# Mutating a nanobody against an Acidothermus anti-sigma-factor antagonist

The target is an anti-sigma-factor antagonist from Acidothermus.

Target sequence: MTTMTADSLGSVSTTVLADGIVVRLGGSLDAASLPELRAALLTERPEGRDDVLVDASRVTEVHERALAILVAAVSWAEQTGGRLQFAAMSPALAETARYFAVHDLLPLLPGPGGRAERAALTVAGDGC

Starting nanobody binder, numbered sequentially: DVQLVESGGGLVQPGGSLRLSCAYSGSNVQLIVADWYRQAPGKERELVAGIVATKRLPADSTNYADSVKGRFTISRDSAKNTVYLQMNSLKPEDTAVYYCNAVLGRGGRPREYWGQGTQVTVSS

Backbone model:
Amino acid sequence: MTTMTADSLGSVSTTVLADGIVVRLGGSLDAASLPELRAALLTERPEGRDDVLVDASRVTEVHERALAILVAAVSWAEQTGGRLQFAAMSPALAETARYFAVHDLLPLLPGPGGRAERAALTVAGDGC
Amino acid sequence: DVQLVESGGGLVQPGGSLRLSCAYSGSNVQLIVADWYRQAPGKERELVAGIVATKRLPADSTNYADSVKGRFTISRDSAKNTVYLQMNSLKPEDTAVYYCNAVLGRGGRPREYWGQGTQVTVSS
Repeated sequence: MTTMTADSLGSVSTTVLADGIVVRLGGSLDAASLPELRAALLTERPEGRDDVLVDASRVTEVHERALAILVAAVSWAEQTGGRLQFAAMSPALAETARYFAVHDLLPLLPGPGGRAERAALTVAGDGC
Repeated sequence: DVQLVESGGGLVQPGGSLRLSCAYSGSNVQLIVADWYRQAPGKERELVAGIVATKRLPADSTNYADSVKGRFTISRDSAKNTVYLQMNSLKPEDTAVYYCNAVLGRGGRPREYWGQGTQVTVSS
């Protein structure tokens, strides 16, 4: 069953945590998504929240400009002493990043013991 | 402190060309994102062209509205702290006030800035 209308629209949402933020991305990230994407990752990121975790597991399509903003946000976080990492990437995001040769510029949360890895495994193990 | 100043607008005949400039001021300012928007009388402001600049990319990433693809080109010159919009094959429907929008970094959180706009009029 395809949830075409809901999953095909780009979405950006932010959850503020005590030590950082989680930005959840979904759907098709295109020109219409760019203002929300740059706000969440760059211009409206809460002060003092230097760790950004991106959950991009529901991204169904990413246009080159949106991918470029993701790379720019990672670069800026590193320049300012913060960190932006991905908890998950959809196959569409990963394949597009490989096509543009920027996959290695989008850091995934480190392996064993990482918060995102443990959370993702727990959800999958619980059957959803 | 930081200002965006557009220039290069004016009156031009259909088929003509103009180059808009958006200069950003300030020391140690790094361009992250720039967009050109336009607003015609009685219409909503629309995105015309955008550019993303980062030292981690081998080339800037650009995008265009369908109505201007092939006719307009966005570019930048980081040595001059300027973003350009080259507009070729201009049509009467390109008549609008054009606005520069930029996300600039100077340490800390990047900030969004808008220019005051420059008028482009395409008329025979």

All structures and effects described here come from computational prediction of the interface, and none is measured.

## Round 1: A53T and R56K

In the binder's CDR2, Ala53 has no stable contact, while Arg56 rests against target Ser75 and forms a salt bridge with Glu78. For this variant, binding is predicted to improve, and it becomes the parent sequence. Lys56 keeps both contacts and adds target Leu105, while Thr53 grazes Ala72. The extra nonpolar packing may explain the gain.

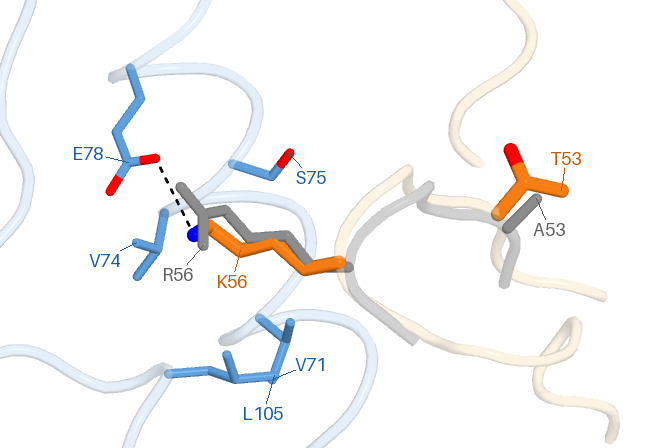
R56K and A53T, with old side chains gray, new ones orange, and target residues, including Ser75, Glu78 and Leu105, blue. Here and below, any dashes link polar atoms that lie close in one sampled model; some don't hold up in repeat predictions, and the text doesn't count them.

## Round 2: Q30P and D35S

In CDR1, binder Gln30 lies against target Trp76, and Asp35 forms salt bridges with target Arg38 and Arg65. With these mutations, the target is expected to find the binder a far looser partner, so the parent stays. No reliable pose emerges; lost charge pairing or a proline-constrained loop could be responsible.

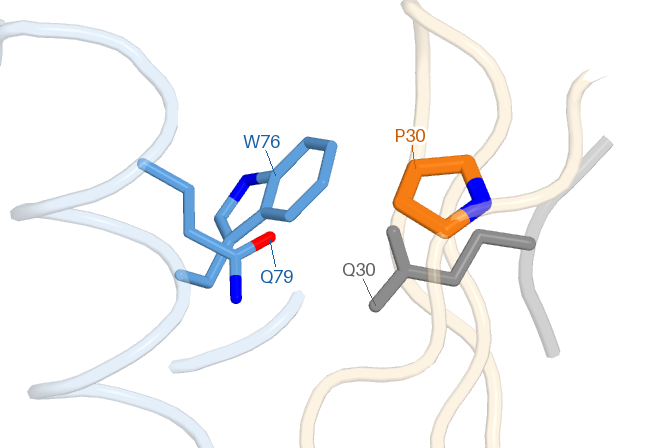
Q30P beside target Trp76 and Gln79.

## Round 3: T54A and V103I

Binder Thr54 touches target Ala72 and hydrogen-bonds to Ser75, while Val103 in CDR3 meets target Arg38 and Thr43. The pair strengthens predicted binding and is carried forward. Both new residues keep their packing, target Ser75 now bonds to the binder's Lys55 backbone, and Lys56 reaches target Val74, although Gly50 loses a backbone bond to target Arg65. The smaller alanine may let CDR2 settle against the helix.

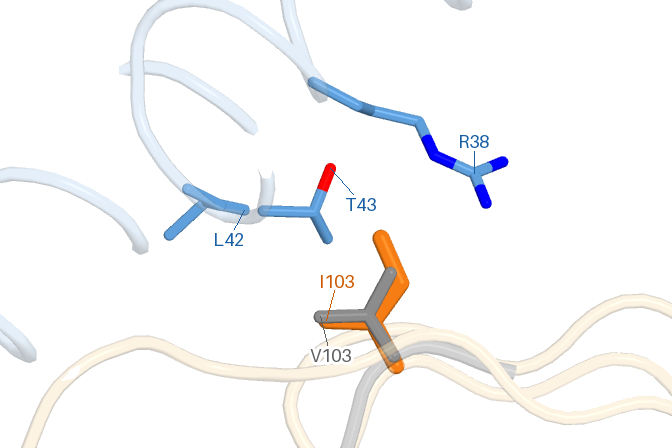
V103I among target Arg38, Leu42 and Thr43.

## Round 4: V33I and T53P

Binder Val33 lightly contacts target Arg38, Arg65 and Ile69, and Thr53 skims target Ala72. Owing to these mutations, the modelled complex weakens greatly, and neither is kept. The pose is uncertain, but isoleucine may crowd the interface, or proline may distort CDR2.

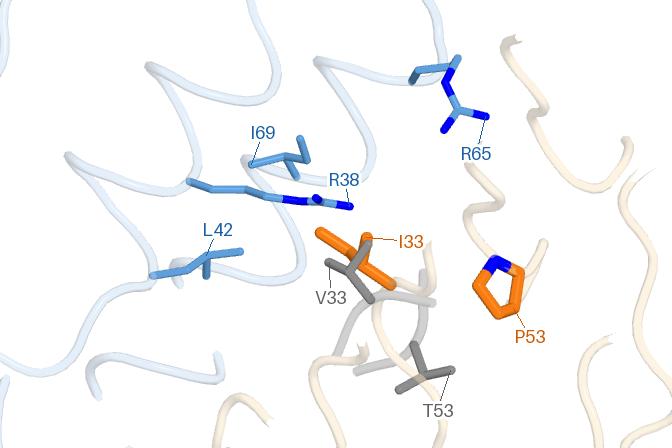
V33I and T53P with target Arg38, Leu42, Arg65 and Ile69.

## Round 5: Q30H and G108D

Binder Gln30 contacts target Trp76 and hydrogen-bonds to Gln79, while the Gly108 backbone bonds to the same tryptophan. This variant is predicted to bind far worse and is set aside. His30 retains only the Trp76 contact, and Asp108 sits near target Asp50. Repulsion between the aspartates and lost hydrogen bonding may both contribute.

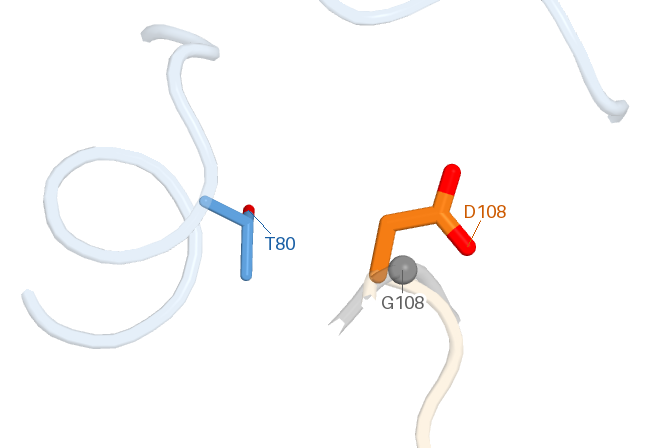
G108D near target Thr80.

## Round 6: I32F and R109S

Binder Ile32 leans on target Trp76. Binder Arg109 bonds to the target backbone at Thr43 and Arg45 and pairs with Glu47. Once mutated, the binder is expected to be a much weaker partner, and the parent stands. Its placement is unreliable, but phenylalanine may be too bulky, and serine lacks arginine's reach and charge.

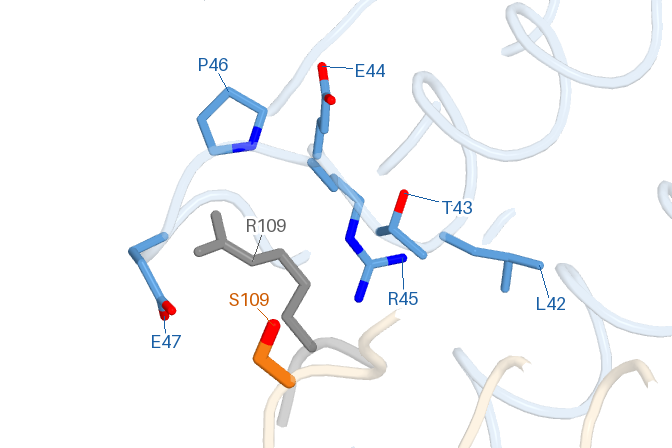
R109S, laid onto the parent's pose, beside target Leu42 through Glu47.

## Round 7: G50Y and K55V

Binder Gly50 grazes target Arg65, while Lys55 contacts target Gln79 and bonds through its backbone to Ser75. These mutations sharply weaken computed binding and are dropped. No dependable pose results. Tyrosine may lack room near Arg65, and the branched valine may alter the loop's backbone.

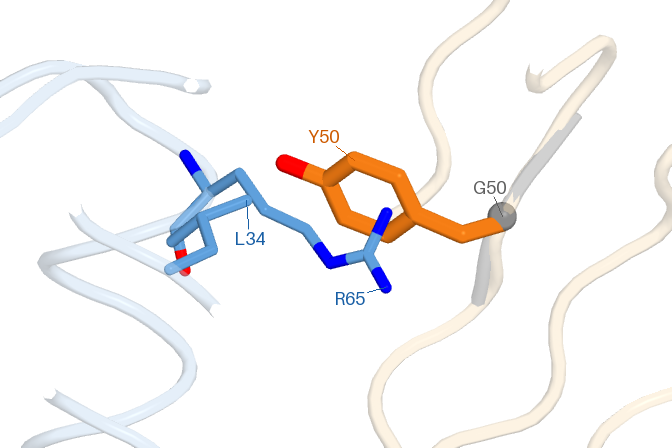
G50Y, superimposed on the parent's pose, with target Leu34 and Arg65.

## Round 8: I103W and G105Y

Binder Ile103 sits against target Arg38 and Thr43, and Gly105 just reaches target Trp76. With both replaced, the predicted complex weakens greatly, so the parent is retained. The pose is unresolved, though two added aromatic side chains may exceed the space beneath CDR3.

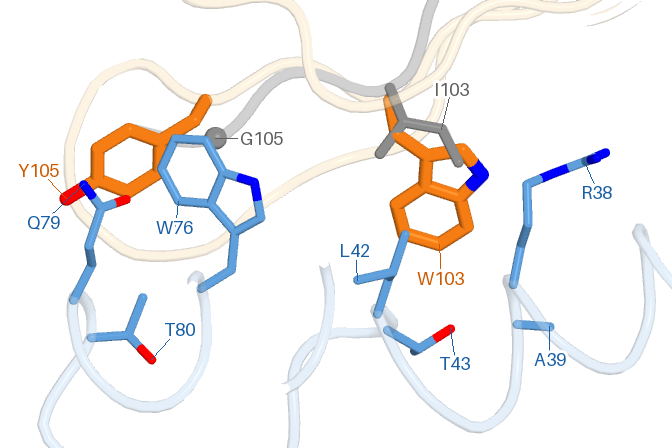
I103W and G105Y with target residues including Arg38, Thr43 and Trp76.

## Round 9: D35S and P58G

Binder Asp35 bridges target Arg38 and Arg65, whereas Pro58 makes no lasting contact. For this variant, modelled binding is far worse, and it is discarded. The binder adopts a different pose in which neither new residue steadily touches the target. Asp35 may therefore help orient the binder, although glycine could also loosen CDR2.

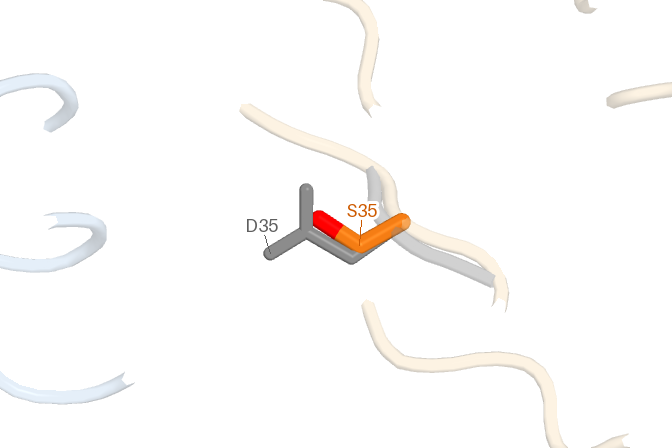
D35S, with the parent laid onto the new pose and no target residue near enough to draw.

## Round 10: D35E and K55R

Binder Asp35 pairs with the two target arginines, and Lys55 engages target Ser75 and Gln79. The target is predicted to find this variant a far looser partner, leaving the parent in place. Glu35 keeps both salt bridges and Arg55 hydrogen-bonds to Gln79, but the backbone bond to Ser75 disappears, as does Lys56's packing against target Val74 and Ser75. Longer side chains may displace CDR2 even with charge conserved.

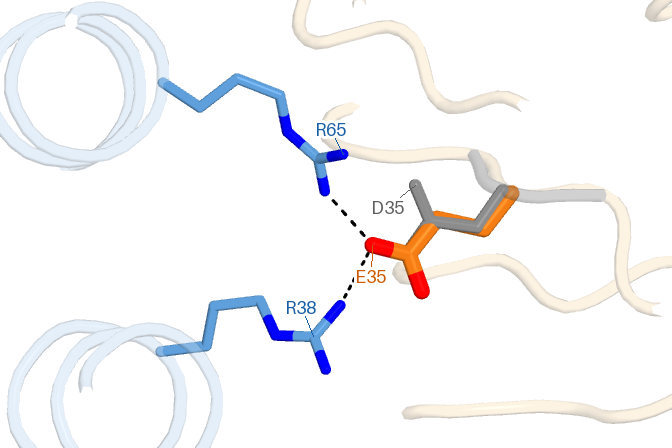
D35E with target Arg38 and Arg65.

## Round 11: D35E and G108F

Binder Asp35 holds target Arg38 and Arg65, and the Gly108 backbone bonds to target Trp76. The mutations greatly weaken predicted binding and are not adopted. Without a trustworthy pose, contacts cannot separate the effect of the longer acid from that of the added ring.

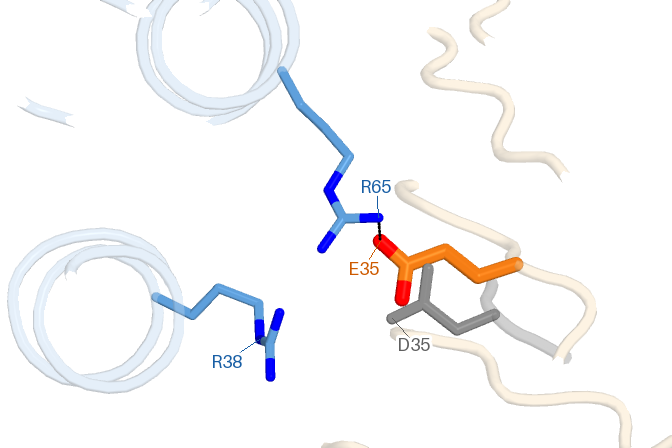
D35E beside target Arg38 and Arg65.

## Round 12: R111D and E112D

Binder Arg111 brushes target Thr43, and Glu112 forms a salt bridge with target Arg38. Owing to this pair, the computed complex weakens, and the parent stays. Asp111 still brushes Thr43, while Asp112 keeps the bridge and adds packing against that threonine. These contacts do not explain the loss.

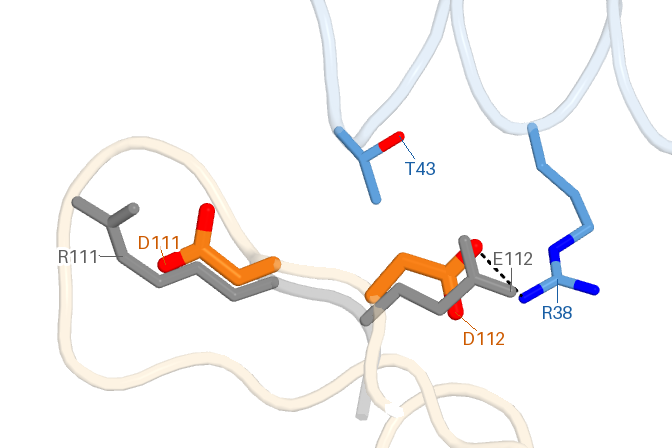
R111D and E112D near target Arg38 and Thr43.

## Round 13: K56P and E112Q

Binder Lys56 lies along target Val74, Ser75 and Leu105 and pairs with Glu78, while Glu112 pairs with target Arg38. This variant is expected to bind far worse and is dropped. Pro56 keeps only Leu105, and Gln112 merely grazes Arg38 and Thr43. Losing two salt bridges probably outweighs a new hydrogen bond from binder Tyr37 to Arg38.

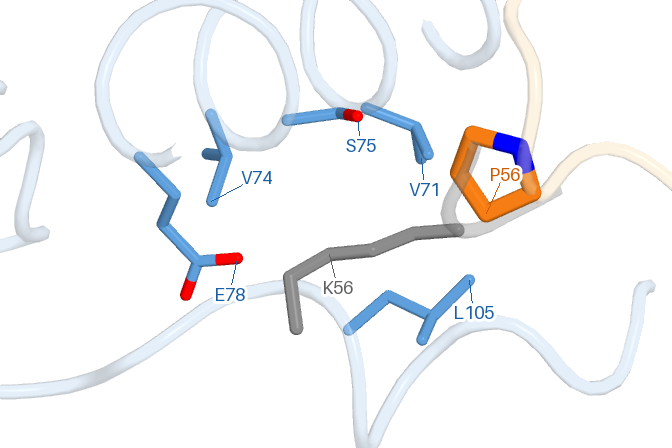
K56P with target Val71, Val74, Ser75, Glu78 and Leu105.

## Round 14: G108R and P110A

The binder's Gly108 backbone bonds to target Trp76, and Pro110 rests on target Leu42 and Trp76. With these mutations, the binder is predicted to be a tighter partner and becomes the parent sequence. Arg108 exchanges the Trp76 bond for one to the backbone of target Thr80, and Ala110 preserves the packing. Binder Arg109 loses contacts with target Thr43 and Arg45. Arginine at 108 may suit the end of the helix, where backbone carbonyls are often exposed.

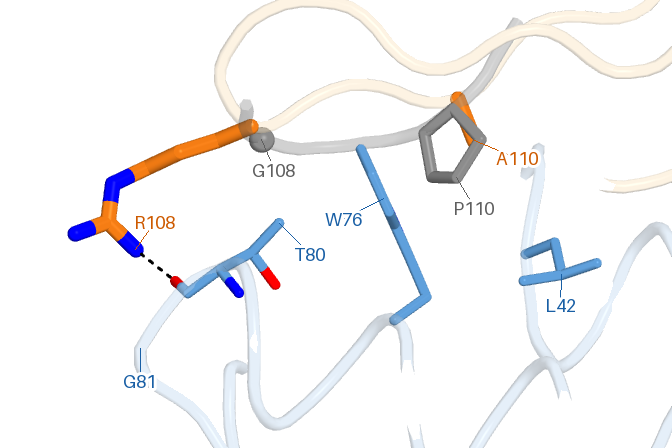
G108R and P110A with target Leu42, Trp76, Thr80 and Gly81.

## Round 15: D35E and G105F

Binder Asp35 bridges the target's Arg38 and Arg65, and Gly105 skims target Trp76. This pair severely weakens modelled binding, so the parent is unchanged. No pose is dependable, but the result fits earlier losses involving glutamate at 35 or a ring at 105.

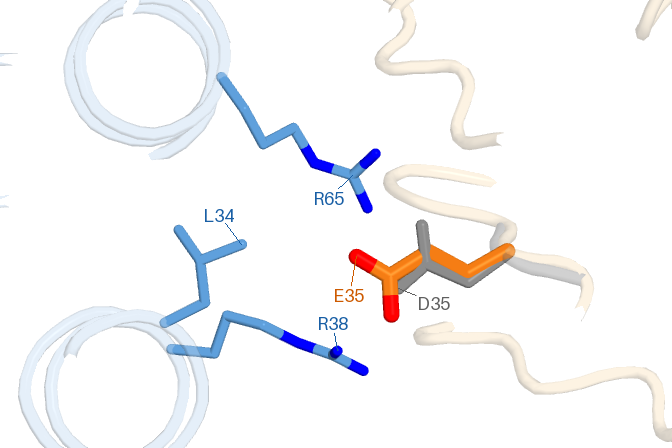
D35E, laid onto the parent's pose, with target Leu34, Arg38 and Arg65.

## Round 16: A54N and K56R

Binder Ala54 touches target Ala72, while Lys56 contacts target Val74, Ser75 and Glu78. As a result of these mutations, the predicted complex weakens, and neither is retained. Asn54 bonds to the backbone of target Val71, Arg56 keeps only the Glu78 salt bridge, and Lys55 loses its bond to Ser75. Binder Leu57 moves from Val71 to target Val102 and Leu105, suggesting a less favorable seating of CDR2.

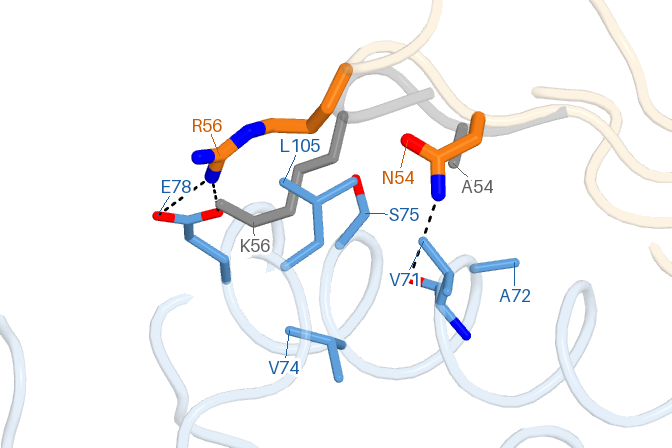
A54N and K56R with target residues including Val71, Ala72, Ser75 and Glu78.

## Round 17: I32L and T53N

Binder Ile32 lies against target Trp76, and Thr53 lightly touches target Ala72. For this variant, computed binding is worse, and the parent stands. Both contacts persist and others appear nearby, but binder Gln30 and Val52 lose their packing against target Trp76 and Ile69, respectively. Altered side-chain shapes may disturb these neighbors.

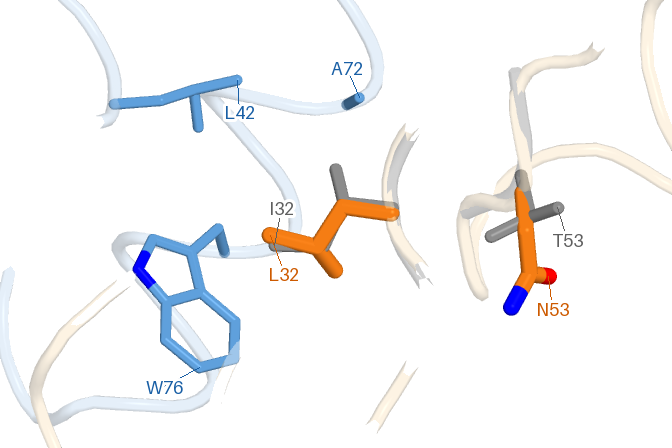
I32L and T53N with target Leu42, Ala72 and Trp76.

## Round 18: Q30F and G105L

Binder Gln30 contacts target Trp76 and hydrogen-bonds to Gln79, while Gly105 grazes the same tryptophan. The target is expected to find this variant a far looser partner, and it is not kept. The pose is uncertain, but phenylalanine cannot reproduce glutamine's hydrogen bond, and leucine may crowd Trp76.

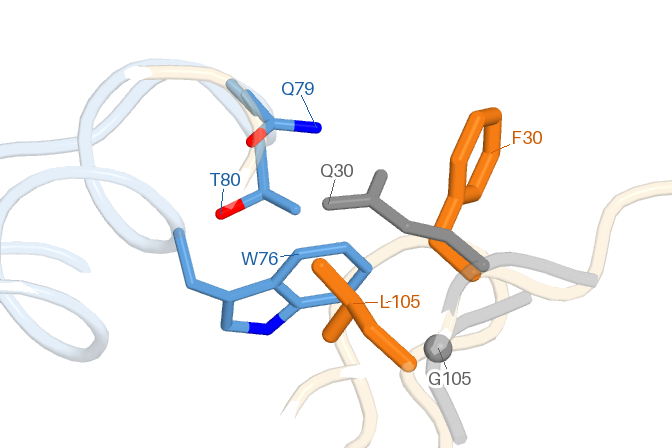
Q30F and G105L, superimposed on the parent's pose, with target Trp76, Gln79 and Thr80.

## The design carrying A53T, T54A, R56K, V103I, G108R and P110A

The best design combines the mutations of rounds 1, 3 and 14. It is predicted to bind far better than the starting nanobody, with a confidently modelled interface.

Final sequence: DVQLVESGGGLVQPGGSLRLSCAYSGSNVQLIVADWYRQAPGKERELVAGIVTAKKLPADSTNYADSVKGRFTISRDSAKNTVYLQMNSLKPEDTAVYYCNAILGRGRRAREYWGQGTQVTVSS

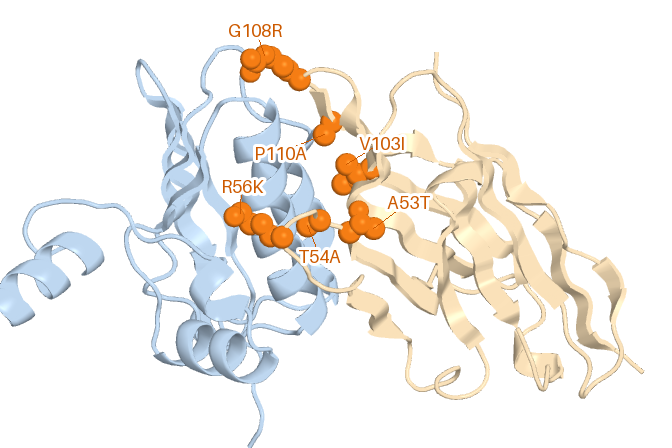
The final complex, with the target pale blue, the binder pale orange and side chains that differ from the start as orange spheres.

## What the predictions favor

Because mutations come in pairs, preferences at single positions remain inferences. The predictions most consistently favor aspartate at binder position 35, facing target Arg38 and Arg65: every variant with serine or glutamate there fares far worse. Binder Glu112, Asn101 and Asn63 supply further acidic and polar partners for these arginines.

Along the target helix from Ala68 to Gln79, the favored CDR2 offers nonpolar Val52 and Leu57, a small Ala54, a backbone hydrogen bond from Lys55, and a Lys56 that combines packing with a salt bridge to Glu78. Binder Gln30, Ile32 and Ala110 surround target Trp76, aliphatic Ile103 covers target Arg38, Leu42 and Thr43, and Arg108 donates a hydrogen bond to the target backbone at Thr80.

The predictions argue against bulk at binder Gly50 or Gly105, aromatic replacements at 30, 32, 103 or 108, an acid at 108, and proline at 30, 53 or 56. Even variants that conserve charge or polarity can lose ground, so this target appears to want side chains matched in length and shape as well as chemistry.